# Mutating an antibody Fv against a UPF0029 domain-containing protein

The target is a UPF0029 domain-containing protein from Methylotenera sp.

Target sequence: MALDAAKIGDFVEMQTVQLTIDYKQMDYLTRVLAKCNGTIVDKAFKERIDLLVTLPANEVESFLSRFAL

Starting Fv, with heavy and light chains each numbered sequentially: VH: QVHLVQSGSELKKPGASVKVSCKASGYTFTSNNTKWVRQAPGQGLEWMGWIDAKLDDEAYAQGFTGRFVFSLDTSVDTAFLEISSLKTEDTGIYYCATFVVKPGPDPSLYRYWGTVWGRGTLVTVSS VL: QSVLTQPPSASGTPGQSVNISCSGSSSIIRDNDVYWYQQLPGTAPKLLIYRDNKRASGVPDRFSGSKSDTSASLAISGLRSEDEADYYCATLDFDEGRALFGGGTKLTVL

Folding the sequences together gives this model.
């Protein structure tokens, strides 16, 4: 008897990602990251912002794609 | 494989409207946003803006805040650009694009895997 | 208003090297990632360089990017006839939610 796929799929693998952004991008990043169910783990303020973020592994590609040109 | 398929060429008179379509395959609109870029004949690339289903938001570059409207139909994974009150200066190729970033073996994500562009839609506005 | 300035044309002979420049303010060049696009005649643009100096997948190592505070450069060594194209620099500027393209450089290979 197979278990309910929805109950089995509730487990979410998290991944940590590093990126560097301009200060102007912080509000946009915060909006995108929230929509990807992620959080900021660490940040370092230099000429740009070095970020460490954590989010579900299946959201990483979608998240990063919004910060490319 | 991600593909963007754009609608065919349009020949219009000044004052008319046009609606260009951009159908995505190989991903859904919540996976990325759709960018729009114009190129007038013999000219360079000109950023128009973007629309994002996940954020429920869009942005228009300066100069594109009036007669240009981005929209989506997520039931058929299609983005649209509508231009109203066409002028001869609107003649050009209109590209849709999306940018795809794939993680590489480097966990710091130094690898961007590329961009996907439609072939462009030529809009000609002539009296 | 932000501007990226490129020379309108450049040329070289097969086997030589060429540099294509892209100038702007430090708030545009230094503070943002710089991208380079190639546009072959009659085709959509193709990404060559992202994040200042990283080659996109499938781009040969004879293409390279570099930058300073107010200038970016695309270097093409070992020029080939198929490199004849238009080349654009670009940056992301989310202050107004937009990208910015340079005016483009037409490269002729003689």
């Amino acid at each position: 008897m197979a278990l309910d796929a929805a109950k089995i799929g509730d487990f979410v693998e998290m991944q940590t990602v590093q990126l560097t952004i301009d200060y102007k991008q912080m509000d946009y990043l915060t909006r995108v990251l929230a929509k990807c169910n992620g959080t900021i783990v660490d940040k370092a303020f230099k000429e740009r912002i070095d970020l460490l973020v954590t989010l579900p592994a299946n959201e990483v590609e979608s998240f990063l794609s919004r910060f490319a040109l | 494989q991600v593909h963007l398929v754009q609608s065919g060429s349009e020949l219009k008179k000044p004052g008319a409207s046009v609606k260009v379509s951009c159908k995505a395959s190989g991903y859904t609109f919540t996976s990325n946003n759709t960018k729009w870029v114009r190129q007038a004949p013999g000219q360079g690339l000109e950023w128009m803006g973007w629309i994002d289903a996940k954020l429920d938001d869009e942005a228009y570059a300066q100069g594109f805040t009036g007669r240009f409207v981005f929209s989506l139909d997520t039931s058929v994974d299609t983005a649209f650009l509508e231009i109203s009150s066409l002028k001869t200066e609107d003649t050009g190729i209109y590209y849709c694009a999306t940018f795809v970033v794939k993680p590489g073996p480097d966990p710091s994500l130094y690898r961007y895997w590329g961009t996907v562009w439609g072939r462009g839609t030529l809009v000609t506005v002539s009296s | 208003q932000s501007v990226l300035t490129q020379p309108p044309s450049a040329s070289g002979t097969p086997g030589q090297s060429v540099n294509i420049s892209c100038s702007g303010s430090s708030s545009i060049i230094r503070d943002n990632d710089v991208y380079w696009y190639q546009q072959l005649p009659g085709t959509a643009p193709k990404l060559l360089i992202y994040r200042d100096n990283k080659r996109a997948s499938g781009v040969p190592d004879r293409f390279s990017g570099s930058k300073s505070d107010t200038s970016a450069s695309l270097a093409i060594s070992g020029l080939r006839s198929e490199d004849e194209a238009d080349y654009y620099c670009a940056t992301l500027d989310f202050d107004e939610g937009r990208a910015l393209f340079g005016g483009g450089t037409k490269l002729t290979v003689l």

All structures and outcomes here come from computed predictions, and no affinity is measured.

## Trial 1: heavy K54G + L55F + P103N, light T91W

Predicted binding is weaker than for the parent, here the starting Fv. Heavy K54 lies against target K35, C36 and R66 and forms a salt bridge with E59, whereas glycine keeps only a faint touch on R66. Phenylalanine at heavy 55 trades target Y28 for R66. Heavy N103 adds a backbone hydrogen bond to target E61, and light W91 grazes target K24 instead of L69. Losing the lysine is a plausible cost, but the mutations are not tested separately.

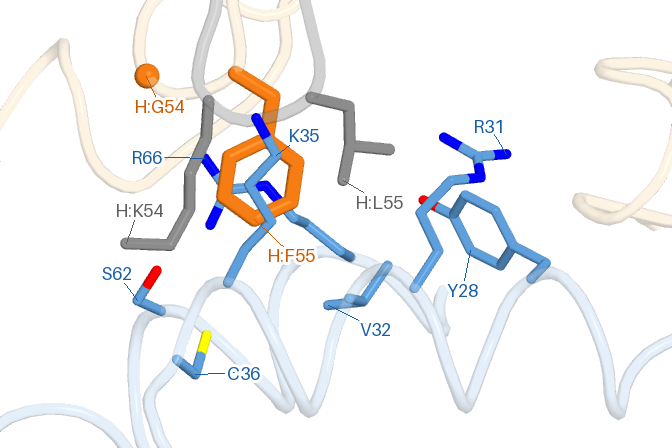
Heavy L55F and K54G near target Y28, V32, K35, C36 and R66, with old side chains gray, new ones orange and target residues blue. In every panel, a dashed line is a polar contact in that particular model; the text follows the consensus of the predictions, so the two can differ.

## Trial 2: light S27E

Predicted binding is essentially unchanged, so the parent stays. Serine and glutamate at this CDR-L1 position both only skim target K24, and the new charge forms no salt bridge. Elsewhere, small contacts rearrange, with the hydrogen bond from light Y35 moving from the backbone of target L69 to that of F67.

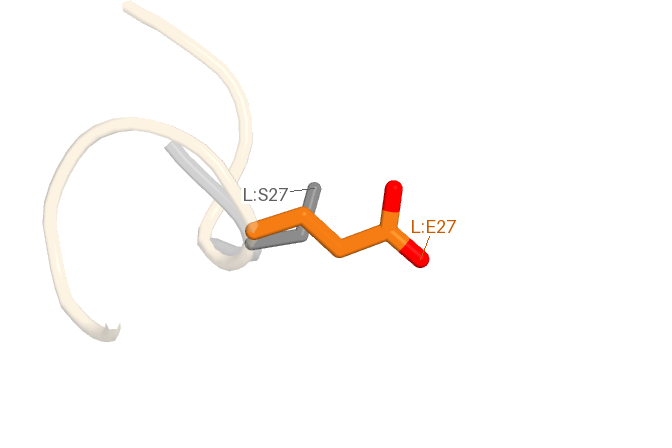
Light S27E, with no target residue close enough to be drawn.

## Trial 3: heavy D52R

The modelled interface deteriorates sharply. In the parent, heavy D52 in CDR-H2 forms a salt bridge with target R66. The variant cannot be placed reliably on the target, so its contacts are unknown. A bulky positive side chain facing R66 would probably turn attraction into repulsion and crowding.

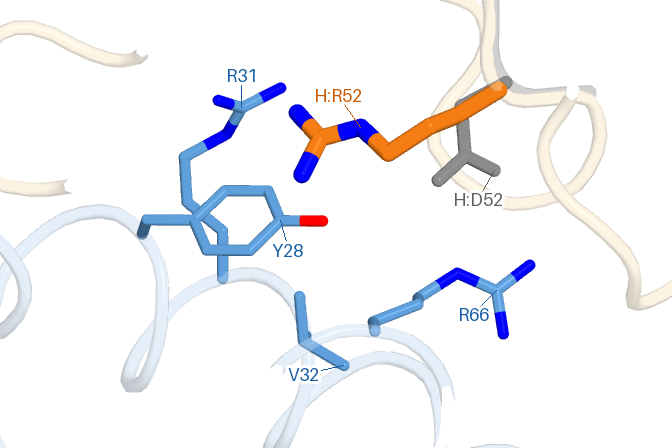
Heavy D52R, with the variant laid onto the parent's pose beside target Y28, R31, V32 and R66.

## Trial 4: heavy P103V

This mutation is predicted to boost binding, and the variant becomes the parent. Proline in CDR-H3 only brushes target E61. Valine rests against target V60 and makes a backbone hydrogen bond to E61, while light A90 gains contact with target L69. Replacing proline frees a backbone NH, which may explain the bond. Asparagine makes that bond too in trial 1, but valine also offers a nonpolar partner for V60.

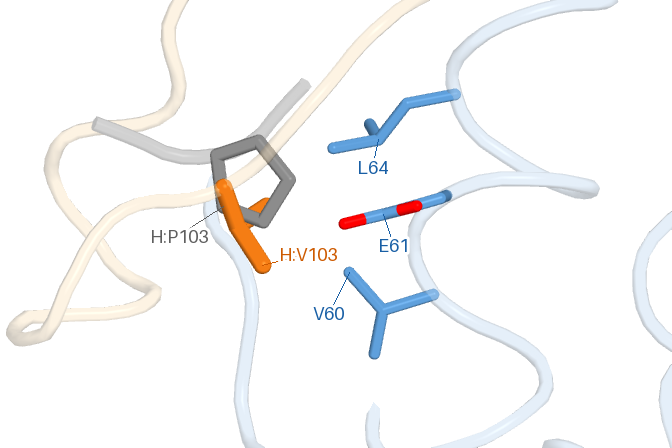
Heavy P103V beside target V60, E61 and L64.

## Trial 5: heavy N33P

Predicted binding is stronger, and heavy P33 joins V103 in the parent. Asparagine in CDR-H1 makes only glancing contact with target Y28 and R66, while proline sits against R66. Heavy K35 and T115 gain hydrogen bonds to the backbone of target A68 and L69, respectively. The ring may steady the loop, apparently outweighing losses that include the heavy W50 contact with target Y28 and the heavy K102 salt bridge to target E61.

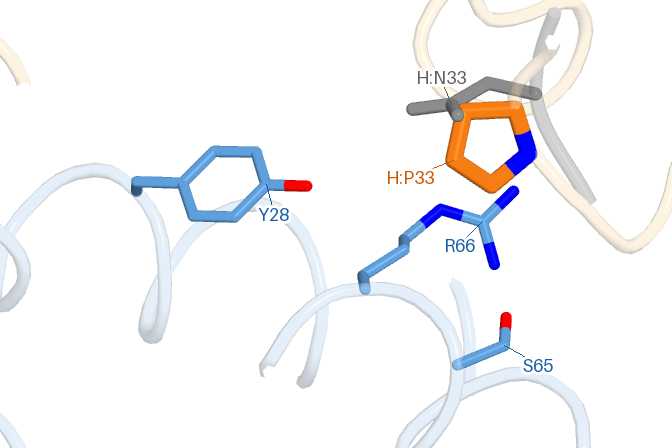
Heavy N33P beside target Y28, S65 and R66.

## Trial 6: heavy K35H + L55W + D57T, light D95G

Together these are predicted to diminish binding greatly. Histidine at heavy 35 loses the hydrogen bond to target A68, and threonine at heavy 57 loses the salt bridge to target R31. Light G95 gives up a salt bridge to target K24, although light D93 picks one up. Heavy W55 leaves target Y28 and reaches C36 and R66, while heavy K54 loses contact with target K35 and C36, perhaps crowded out. The blame cannot be assigned to one mutation.

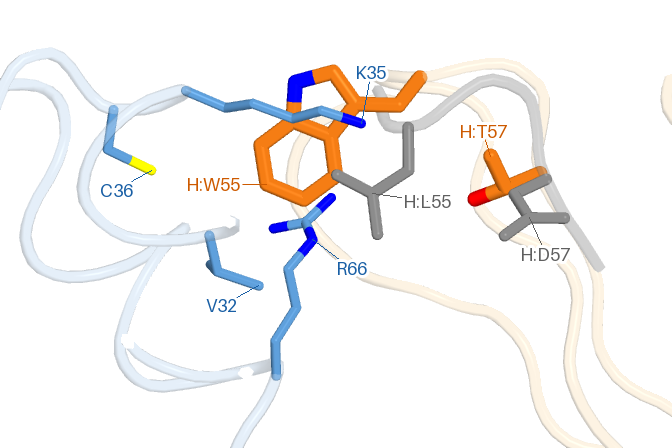
Heavy L55W and D57T near target V32, K35, C36 and R66, with the old binder laid onto the new pose.

## Trial 7: heavy K102I

The modelled interface deteriorates. Both lysine and isoleucine at this CDR-H3 position make only marginal contact with target E61, so the contacts do not explain the result. A positive charge near that glutamate may help even without a steady salt bridge.

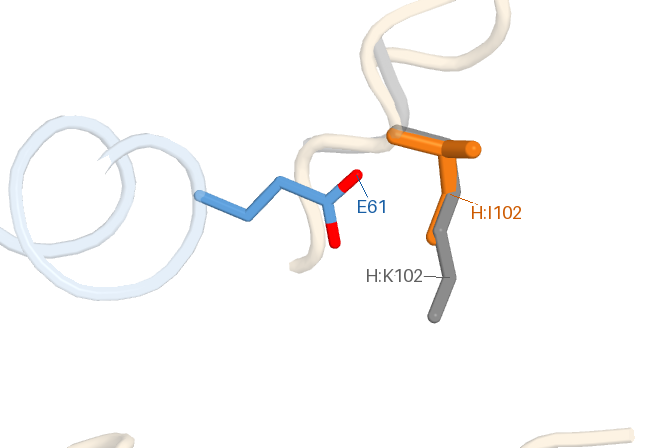
Heavy K102I beside target E61.

## Trial 8: heavy D57E + F99K + W113E, light D31E

The modelled interface improves, and all four mutations enter the parent. In CDR-H3, heavy K99 keeps the phenylalanine's contacts with target A68 and L69, adds S65, and hydrogen-bonds to the L69 backbone. Lysine plausibly suits this spot because its carbon chain can lie along the target while its tip donates a hydrogen bond. Heavy E113 meets target A68, where tryptophan had no lasting contact.

Heavy E57 preserves the salt bridge to target R31. Light E31 gains contact with target R48, including a backbone hydrogen bond, though it remains near the like-charged D22. Elsewhere, heavy N32 hydrogen-bonds to target S65, and heavy W50 and V101 regain target Y28 and S65, respectively. The credit belongs to the set as a whole.

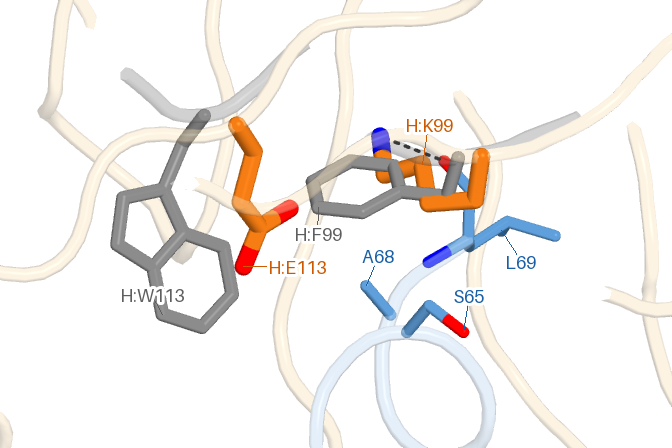
Heavy F99K and W113E beside target S65, A68 and L69.

## Trial 9: heavy P107I, light E31R + A90V + D95S

Predicted binding is weaker. Heavy P107 in CDR-H3 covers target Q15, V17 and V60, whereas isoleucine only grazes Q15. Light R31 replaces the like-charge pairing with a salt bridge to target D22. Light V90 loses a faint contact with target L69, and light S95 settles against target K24. The hydrogen bonds from heavy N32 and K35 disappear, as does the heavy V103 contact with target V60. Any benefit from the new salt bridge seems outweighed.

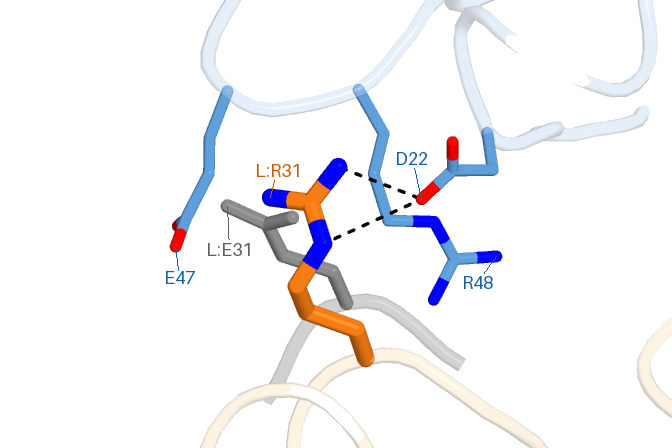
Light E31R beside target D22, E47 and R48.

## Trial 10: heavy P33G + L55V + K102I + E113V

This combination is predicted to diminish binding, and the pose shifts. Heavy G33 keeps little of the proline's contact with target R66. Heavy V55 holds target V32 but exchanges Y28 and K35 for R31. Heavy I102 touches target E61 but cannot make the salt bridge that lysine forms in this parent, and heavy V113 contacts target L69 instead of A68. Heavy N32 and K35 lose their hydrogen bonds. Only K102I has been tried alone, and it lowers predicted binding there too, so it may contribute.

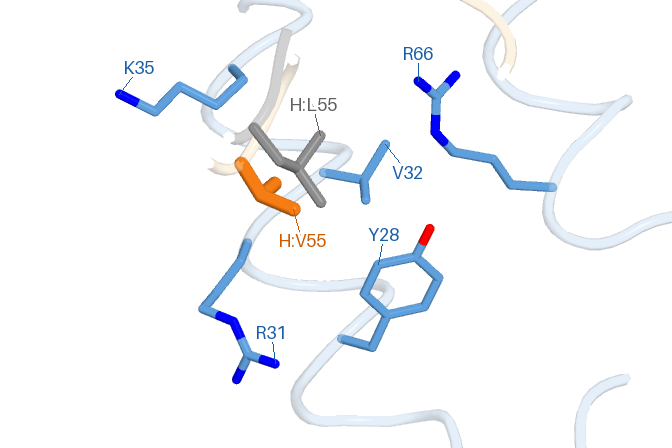
Heavy L55V beside target Y28, R31, V32, K35 and R66.

## Trial 11: light L92M

The modelled interface holds about level, and the parent keeps its leucine. Light L92 in CDR-L3 touches target L69, while the longer methionine spreads across F67, A68 and L69. The light D93 salt bridge to target K24 is lost, possibly offsetting the wider contact.

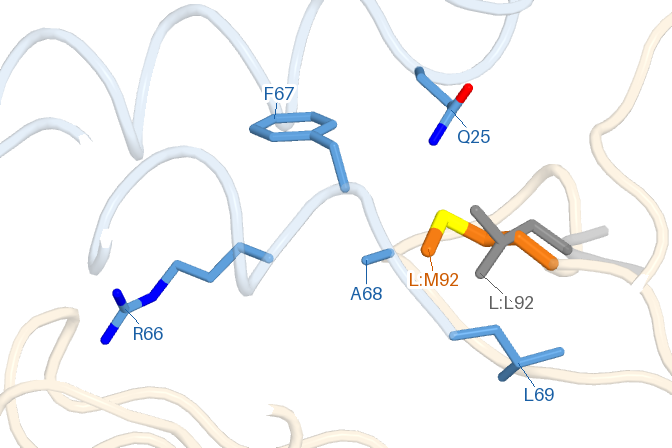
Light L92M beside target Q25, R66, F67, A68 and L69.

## Trial 12: heavy P33I

With isoleucine, predicted binding is weaker. It lies against target R66 as proline does, but neighboring heavy N32 loses its hydrogen bond to target S65. Since proline also outperforms asparagine here, its advantage may lie in shaping the loop as well as touching R66.

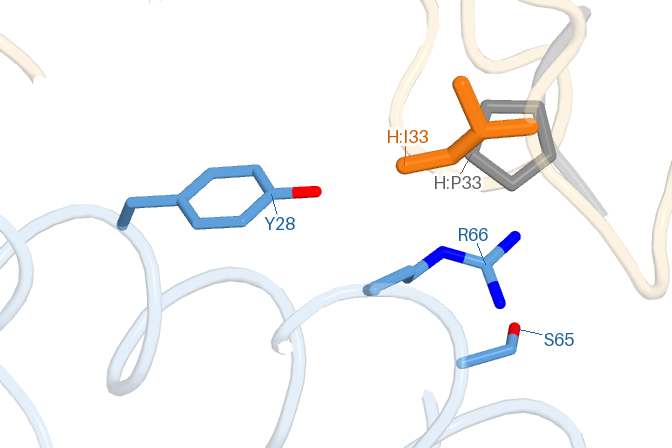
Heavy P33I beside target Y28, S65 and R66.

## Trial 13: light Y35H

The swap is predicted to diminish binding. Light Y35 in CDR-L1 lies against target A68 and L69 and hydrogen-bonds to the L69 backbone. Histidine keeps only the contact with L69, probably because it lacks the reach of tyrosine and its hydroxyl. Heavy N32 and K35 also lose their hydrogen bonds, and that of heavy K99 moves from target L69 to A68.

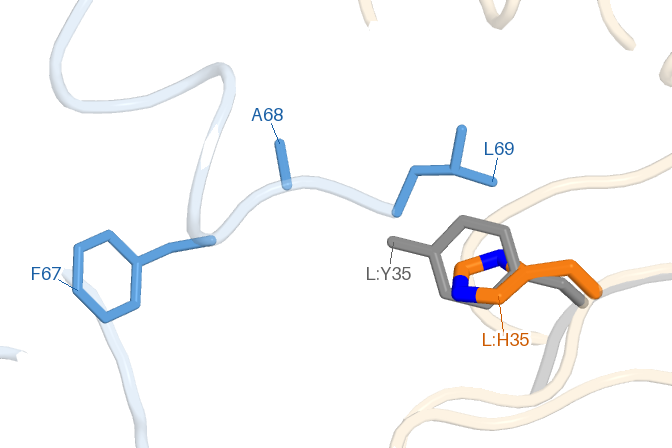
Light Y35H beside target F67, A68 and L69.

## Trial 14: heavy V101K

Predicted binding is far weaker. Heavy V101 in CDR-H3 nestles against target L64 and S65, whereas lysine finds no stable partner. Heavy V103 also loses its hold on target V60 and E61, including the backbone hydrogen bond. A long, charged side chain seems to fit poorly here and to pull this part of the loop off the helix.

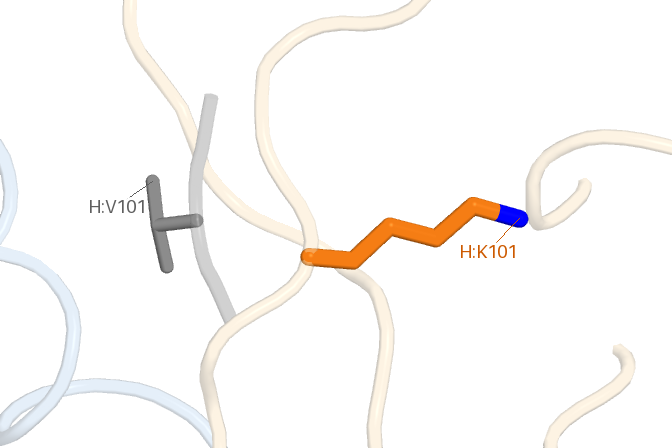
Heavy V101K, with the old binder laid onto the new pose and no target residue close enough to be drawn.

## Trial 15: heavy K99R

The modelled interface deteriorates, although the charge is conserved. Arginine still contacts target S65 and A68 but loses both the contact with L69 and the hydrogen bond to its backbone. Heavy N32, V103 and P107 lose contacts with target S65, V60 and V17, respectively. The broad guanidinium group may not fit where lysine's small amino group does.

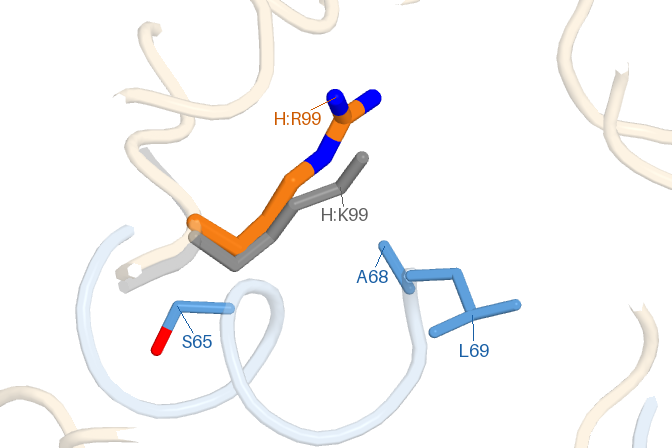
Heavy K99R beside target S65, A68 and L69.

## Trial 16: light D95T

Threonine here is predicted to diminish binding. Like the parent's aspartate, it only brushes target K24, although light R30 loses some contact with target E47. The local contacts explain little. The negative charge may help near K24, which would fit the glycine and serine variants too, though those come with other mutations.

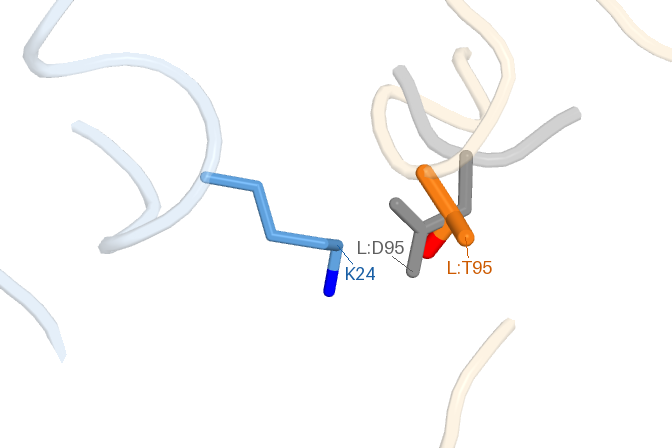
Light D95T beside target K24.

## The final design

The best design is the parent established in trial 8, carrying heavy N33P + D57E + F99K + P103V + W113E and light D31E. Its predicted binding is far stronger than that of the starting Fv, and its interface is modelled with confidence.

Final sequence: VH: QVHLVQSGSELKKPGASVKVSCKASGYTFTSNPTKWVRQAPGQGLEWMGWIDAKLDEEAYAQGFTGRFVFSLDTSVDTAFLEISSLKTEDTGIYYCATKVVKVGPDPSLYRYEGTVWGRGTLVTVSS VL: QSVLTQPPSASGTPGQSVNISCSGSSSIIRENDVYWYQQLPGTAPKLLIYRDNKRASGVPDRFSGSKSDTSASLAISGLRSEDEADYYCATLDFDEGRALFGGGTKLTVL

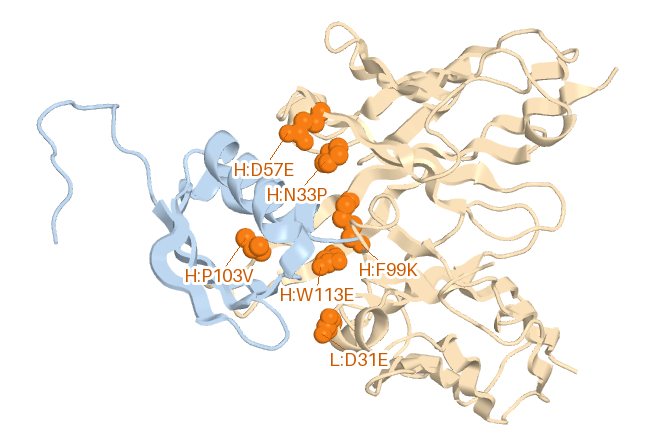
The final complex, with the target pale blue, the binder pale orange and side chains that differ from the start shown as orange spheres.

## What the predictions favor against this target

Both chains converge on target A68 and L69, at the end of the sequence shown. The predictions favor hydrogen-bond donors that reach this backbone: heavy K35 and K99, and light Y35 and Y37. Heavy W47 and light L92 supply nonpolar contact. Methionine is tolerated at light 92, but arginine at heavy 99 and histidine at light 35 are disfavored.

Along the target helix from E59 to R66, compact side chains do well: valine at heavy 101 and 103 and proline at heavy 33, with heavy P107 also covering V60. Heavy L55 spans target Y28, V32 and K35 on another helix. Each replacement loses Y28, although none is tested alone.

Charge pairing completes the interface. The best design places acids at heavy 52, heavy 57, light 33 and light 93 against target R66, R31, R48 and K24, respectively. Basic residues at heavy 54, heavy 102 and light 30 meet target E59, E61 and E47. The predictions also prefer aspartate to threonine at light 95, despite its faint contact. Above all, they argue against arginine at heavy 52 and lysine at heavy 101, the most damaging single mutations.